How does a protein grip a surface where greasy and charged side chains lie side by side? This site, on a DUF4878 domain-containing protein from Bacteroidota, offers β-strands bearing nonpolar groups, a glutamate and a lysine, with a proline-containing loop alongside. A binder has to cover the nonpolar parts while satisfying the polar groups it takes out of water.

Target: MKLLTILMSFLVLGFYSCSSPAKSYLPAENGLDAGREFIDACLKGDFAKASFYMIAEEKNKALLLRVEANYREKDKEGRQELRLASINIKEVAEPNDSTVIIFHSTSLDTTTQQTFILKKGNLWQVDFKQTNQ

Starting nanobody: QVQLQESGGGLVQPGGSLRLSCAASGFTSSILYERWYRQAPGEEREFVAFILNDGSYTNYADSVKGRFTISRDNGKNTLYLQMNSLKPEDTAVYFCVASLGLGQKSWGQGTQVTVSS

The two are predicted to dock like this:
């Protein structure tokens, strides 16, 4: 009985210690900056930072969890390759005053990818579900 | 290295319809997105519609929303603008524009649309 109580206490404390106070991130000044910070954070494995620059919707969160899972499946060399990758911005489109689309590649994948950034209120944040449609 | 050629302009009565075409040739795989612009005499060039190369995202000027539809036929490398419920204020030269990256663009020559009784 005391052993079961101790195990539950350890599990509870272990999980609570993972919810440290969030770092203070600067809001992006524009859509390009939001998109760059998001892409770089994903490459660096900093998914708390990536989440800050992303619209907090369930579909977006689920997609980011998938990226995080892929990152965790990589070995040490694979993760280091991601962290060292460079971002190549090929074009920035502004179809309206509240939408930015970044056309980009990385040194690891020269295929052109798109990242959508929306302005909601005064915040520029990535709409990851639109990027992955 | 991308060339664009518009067609399908003409004279139409108010309430009528036209479909503009923009045929792309050359290195069309370099096209990232395309737009329609229009320009009436003595006026600044006005945005009309936007489409991604894969057709997955479109955007329209408020003045044409619900009346105009931008689309692509990737097999023909052709951009379209379906223009319905035309009004006299839609009278302009219409241009297609392809964005190629690094700030590079290709423009068509323009096609005249005239909406008049």
């Amino acid at each position: 009985m005391k052993l079961l109580t101790i195990l539950m206490s350890f599990l509870v404390l272990g999980f609570y210690s993972c919810s440290s106070p969030a770092k203070s991130y600067l809001p992006a000044e524009n859509g390009l900056d939001a998109g760059r910070e998001f892409i770089d954070a994903c490459l660096k494995g900093d998914f708390a930072k990536a989440s800050f620059y992303m619209i907090a919707e369930e579909k977006n969160k689920a997609l980011l969890l998938r990226v995080e899972a892929n990152y965790r499946e990589k070995d040490k060399e694979g993760r280091q390759e991601l962290r060292l990758a460079s971002i190549n911005i090929k074009e920035v489109a502004e179809p309206n005053d509240s939408t930015v689309i970044i056309f980009h590649s990385t040194s690891l994948d020269t295929t052109t990818q798109q990242t959508f950034i929306l302005k909601k209120g005064n915040l520029w944040q990535v709409d990851f579900k639109q990027t992955n449609q | 290295q991308v060339q664009l050629q518009e067609s399908g302009g003409g004279l139409v009565q108010p309430g009528g319809s036209l479909r503009l075409s923009c045929a792309a040739s050359g290195f069309t795989s370099s096209i990232l997105y395309e737009r329609w612009y229009r320009q009436a005499p003595g006026e600044e060039r006005e945005f009309v519609a936007f489409i991604l190369n894969d057709g997955s995202y479109t955007n329209y000027a408020d003045s044409v929303k619900g009346r105009f539809t931008i689309s692509r036929d990737n097999g023909k490398n052709t951009l379209y603008l379906q223009m319905n419920s035309l009004k006299p204020e839609d009278t302009a030269v219409y241009f297609c524009v392809a964005s190629l990256g690094l700030g590079q663009k290709s423009w068509g020559q323009g096609t005249q649309v005239t909406v008049s009784s």

Every structure here is computed, and every verdict on binding comes from a prediction, with nothing measured. Numbering is sequential along each chain, rather than by an antibody scheme. Substitutions are always in the nanobody, and each step is compared with the template, the best design so far.

Q: What does Y57N+N59V do to the starting design?

A: It gives a far poorer predicted binder, with no reliable pose. In CDR2, Y57 covers target P95, I101 and F116, while N59 hydrogen-bonds to target N96 and the P95 backbone. Asparagine lacks the ring and valine's side chain cannot hydrogen-bond, so either could be responsible.

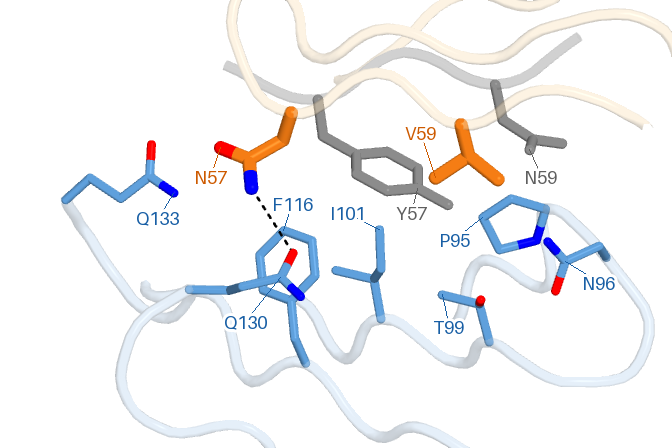
Y57N+N59V near target P95, N96, I101 and F116, with old side chains gray, new ones orange and target residues blue. The close-ups each come from a single predicted structure, whose polar contacts are dashed; the description keeps to bonds found in a majority of the models.

Q: How does Y33I+L102I fare?

A: The pair is predicted to be very harmful, and the model cannot place the nanobody with confidence. Y33 in CDR1 hydrogen-bonds to target E91 and lies against A93 and F103. L102 in CDR3 bonds through its backbone to target K90 and E91. Isoleucine could keep such backbone bonds, making the lost tyrosine the likelier suspect.

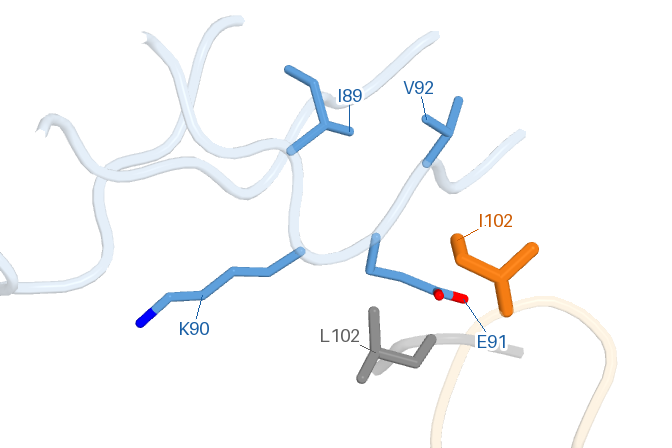
L102I, overlaid on the template's pose, beside target K90 and E91.

Q: What about L32A+Y57S?

A: Predicted binding is much weaker, and no trustworthy pose emerges. L32 in CDR1 rests on target E91 and F103, and Y57 on the P95, I101 and F116 patch. Shrinking both probably leaves too much nonpolar surface uncovered.

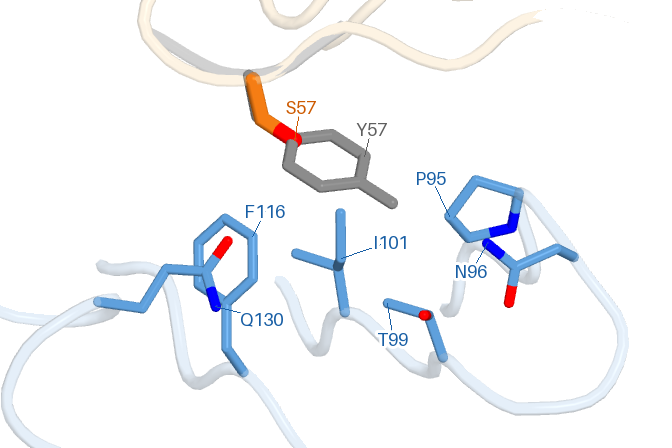
L32A+Y57S, shown at position 57 on the template's pose, near target P95, I101 and F116.

Q: What happens with F50N?

A: This substitution alone is predicted to destabilize the complex severely, leaving its geometry uncertain. F50 in CDR2 sits against target A93, P95 and I101. None of those side chains offers an amide a hydrogen bond, which may explain the cost.

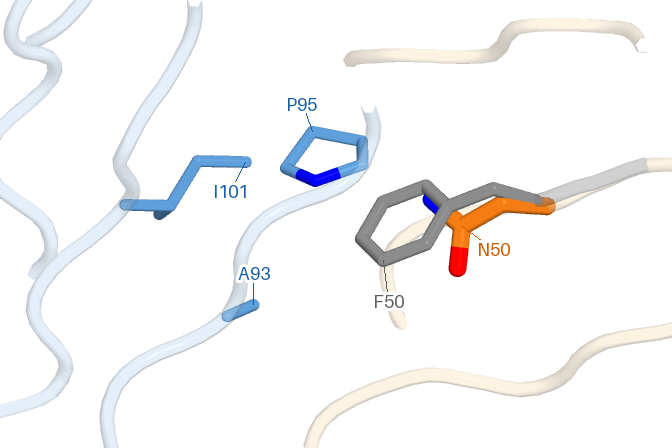
F50N, overlaid on the template's pose, facing target A93, P95 and I101.

Q: And with Y33R?

A: The variant is a much poorer predicted binder and has no dependable pose. Arginine could in principle pair with target E91, but Y33 also contacts target A93 and F103. The position seems to need a ring and a hydrogen-bonding group together.

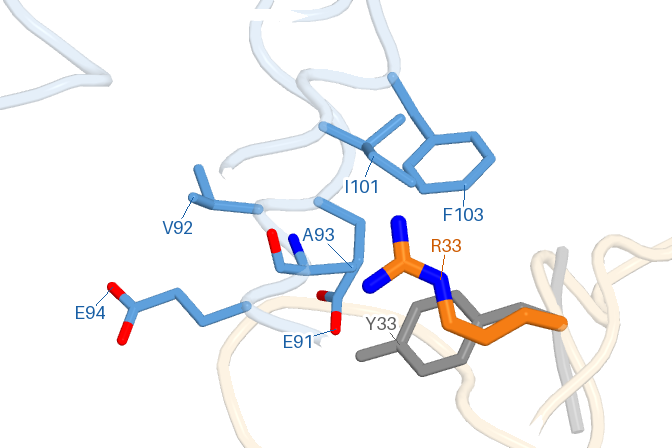
Y33R, overlaid on the template's pose, near target E91, A93 and F103.

Q: What is the effect of S99A?

A: It is predicted to be helpful, and it enters the template. This CDR3 position only grazes target E91, before and after. Elsewhere, the nanobody's R35 gains a hydrogen bond to the target E94 backbone. Removing the hydroxyl may let the binder settle differently, but the local contacts do not explain the gain.

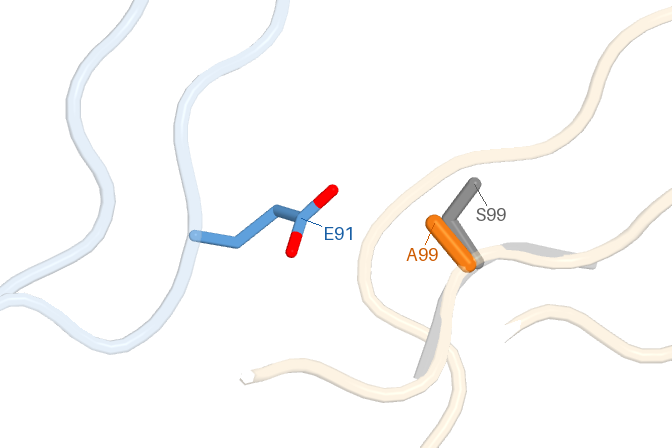
S99A next to target E91.

Q: How does F50V+L102K compare?

A: It is predicted to bind far more weakly, with no convincing arrangement of the chains. Valine is nonpolar but probably too short to replace F50 against target A93, P95 and I101. Lysine at 102 also brings positive charge near target K90, so the blame cannot be assigned.

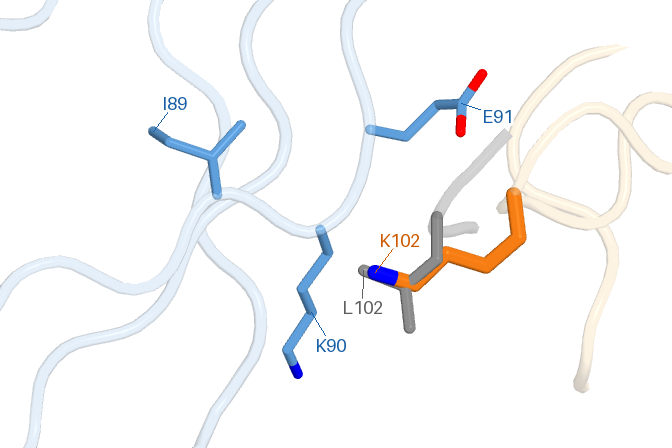
L102K beside target I89, K90 and E91.

Q: Where does D54N+N59T lead?

A: To a better predicted binder, which becomes the template. Position 54 in CDR2 loses its charge and still only brushes target Q114. T59 keeps the hydrogen bond to target N96 and the contact with P95, but gives up the bond to the P95 backbone. That bond is evidently dispensable here, though these contacts leave the improvement unexplained.

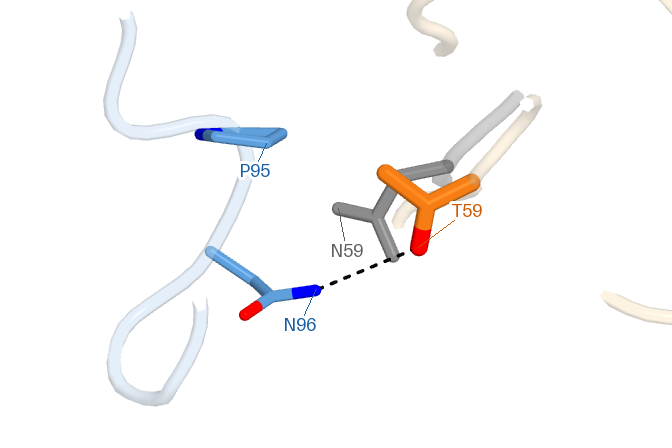
N59T beside target P95 and N96.

Q: What comes of L32V+R35G+Y57F?

A: The combination is predicted to destabilize the complex greatly. V32 still reaches target F103 but not E91, G35 loses the bond to target E94, and F57 keeps target I101 and F116 but leaves P95. The nanobody's F47 now touches target P95, while its K105 loses a salt bridge to target E91. These scattered losses probably add up.

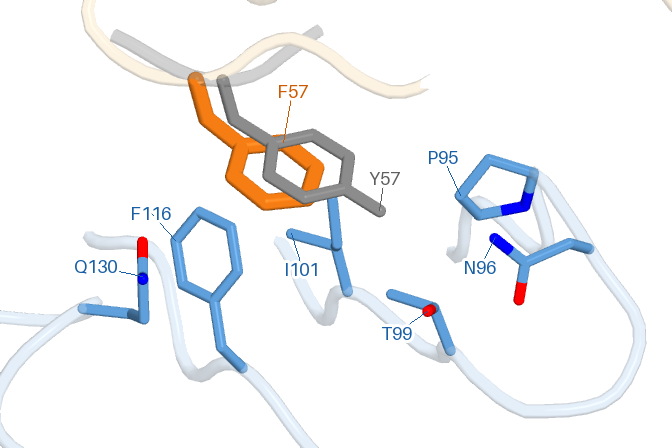
Y57F near target P95, I101 and F116.

Q: What does F50Q do?

A: It is predicted to be very harmful, and the pose becomes unreliable. Glutamine reaches farther than asparagine but still offers an amide to target A93, P95 and I101. Both results suggest that this spot needs a large nonpolar side chain.

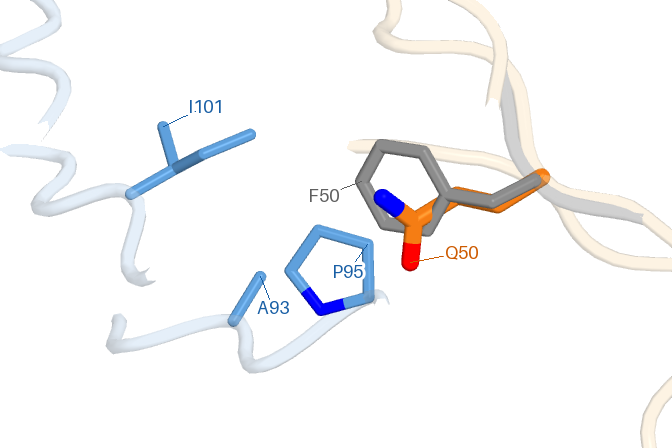
F50Q, overlaid on the template's pose, facing target A93, P95 and I101.

Q: How about L32W+L52Y+Y57N?

A: Modelled binding weakens sharply, without a credible pose. L32 and the CDR2 residue L52 both lean on target F103, with L52 also on F116. Larger rings might crowd that surface just as position 57 loses its own, but the effects cannot be separated.

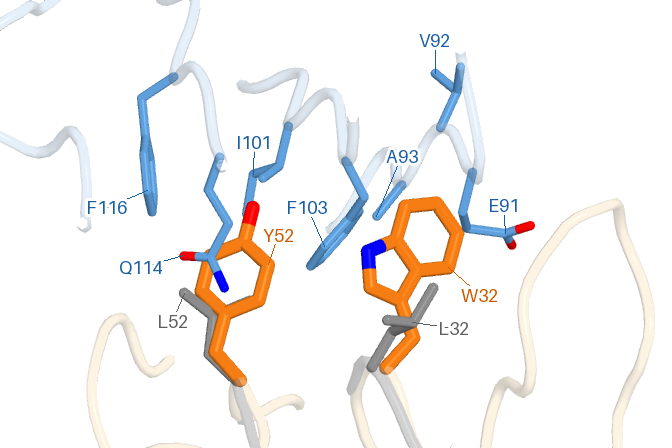
L32W and L52Y, overlaid on the template's pose, near target E91, F103 and F116.

Q: What follows from Y33I+G101Q?

A: Another far poorer predicted binder that cannot be placed reliably. Isoleucine again removes the ring and the hydroxyl that serves target E91. G101 in CDR3 only skims target K90 and E91, though a side chain there could strain the loop.

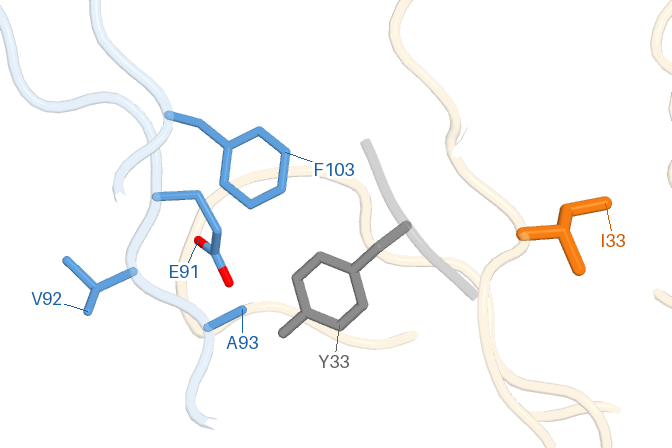
Y33I, overlaid on the template's pose, near target E91, A93 and F103.

Q: And from Y57N+G101I?

A: This pair is predicted to bind much more weakly. N57 retains target F116 but loses P95 and I101. The new isoleucine meets target K90, while the neighboring L102 loses its backbone bond to target E91. The added contact apparently fails to compensate.

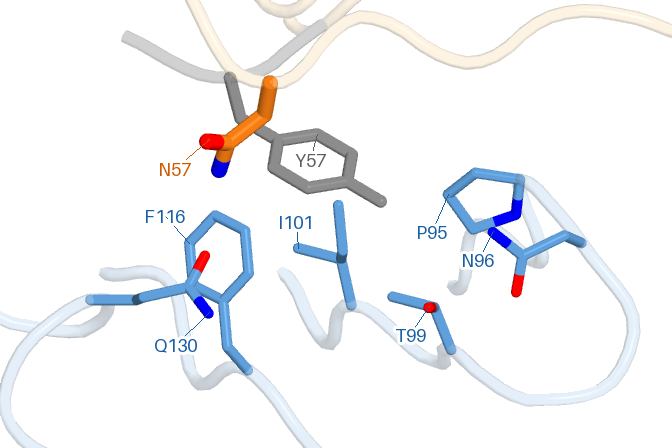
Y57N near target P95, I101 and F116.

Q: What is the result of N54V+T59N+L102Y?

A: The trio is predicted to stabilize the complex and is carried forward. V54 makes a backbone hydrogen bond to target Q114, and the restored N59 regains the target P95 backbone. Y102 keeps the backbone pairing with target K90, lies against that residue and hydrogen-bonds to target N88, though the bond to E91 goes. Tyrosine plausibly suits this spot because its ring can cover lysine's hydrocarbon stem while its hydroxyl reaches an amide, but no substitution can be credited alone.

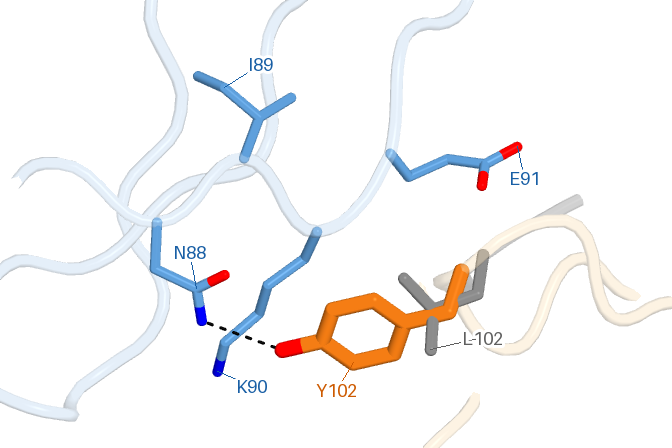
L102Y beside target N88, K90 and E91.

Q: How does V54G+A99Q+Y102L turn out?

A: It is a poorer predicted binder. G54 lets go of target Q114, and L102 loses target N88 while recovering the backbone bond to E91. Q99 presses on target E91 as Y33 loses its hold there, suggesting that the longer side chain intrudes. L52 also loses contact with target Q114.

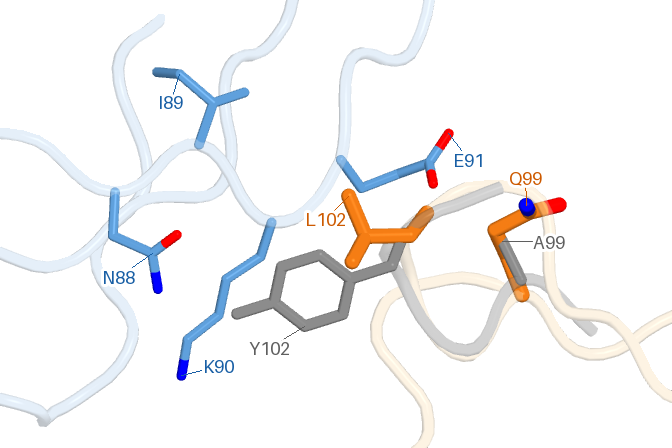
Y102L and A99Q near target N88, K90 and E91.

Q: What about Y33L+Y102H?

A: The prediction is for far weaker binding, with the pose in doubt. Leucine cannot supply Y33's hydrogen bond to target E91, and histidine may be too short to reach target N88. The result fits the other replacements of Y33, although both changes may contribute.

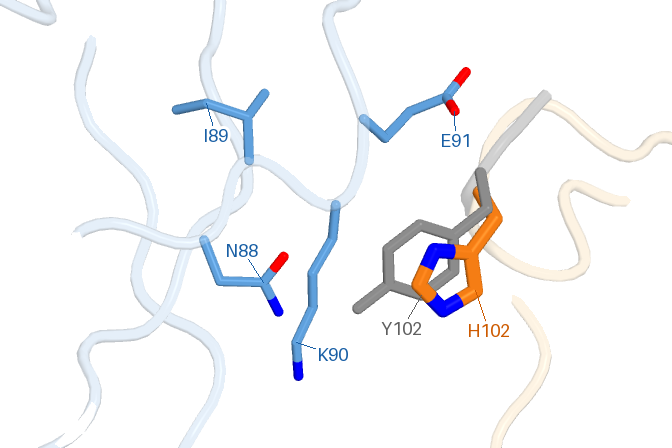
Y102H, overlaid on the template's pose, beside target N88 and K90.

Q: What does L32M+L52V+Y57W do?

A: It is predicted to be harmless but no real help, so the template stays. M32 adds target K90 to its contacts, while the shorter V52 draws back from target I101, F103, Q114 and F116. W57 covers the tyrosine's patch plus target T99, but lacks the hydrogen bond Y57 makes to N96 in this template. Y102 gains a backbone bond to target E91. Gains and losses seem to cancel.

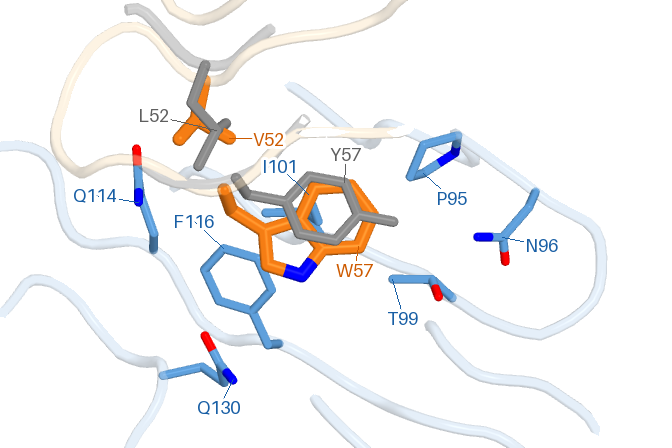
Y57W and L52V near target P95, T99, I101, Q114 and F116.

The best design overall is the starting nanobody with D54V+S99A+L102Y. It is predicted to bind far more tightly than the start, with a confidently modelled interface.

Final design: QVQLQESGGGLVQPGGSLRLSCAASGFTSSILYERWYRQAPGEEREFVAFILNVGSYTNYADSVKGRFTISRDNGKNTLYLQMNSLKPEDTAVYFCVAALGYGQKSWGQGTQVTVSS

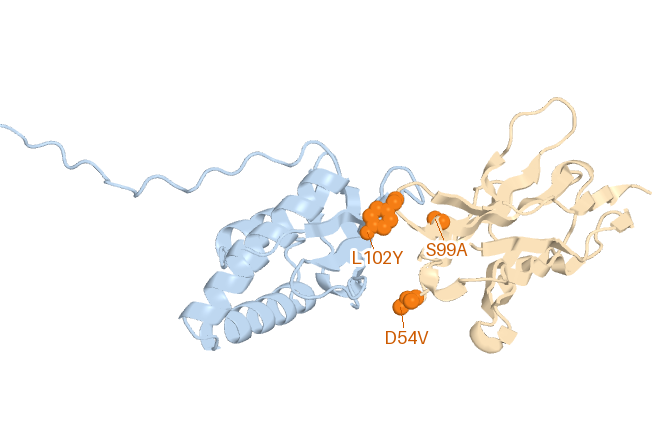
The final complex, with the target pale blue, the nanobody pale orange and side chains that differ from the start as orange spheres.

So what does this target want? The predictions favor an aromatic core: F50 against target A93, P95 and I101, and Y33 covering target F103 while hydrogen-bonding to E91. Position 57 appears to need a large ring over target P95, I101 and F116, with tyrosine or possibly tryptophan serving. Medium nonpolar side chains at 32 and 52 complete the cover.

At the edges, the predictions favor asparagine or threonine at 59 to bond with target N96, alanine at 99, and a CDR3 backbone free to bond with target K90 and E91. V54 and Y102 belong to the best combination, though neither is tested alone. The changes to avoid are amides at 50, replacing Y33 with arginine and, on the evidence of combined substitutions, aliphatic residues at 33, small polar ones at 57 and bulk at the nanobody's G101.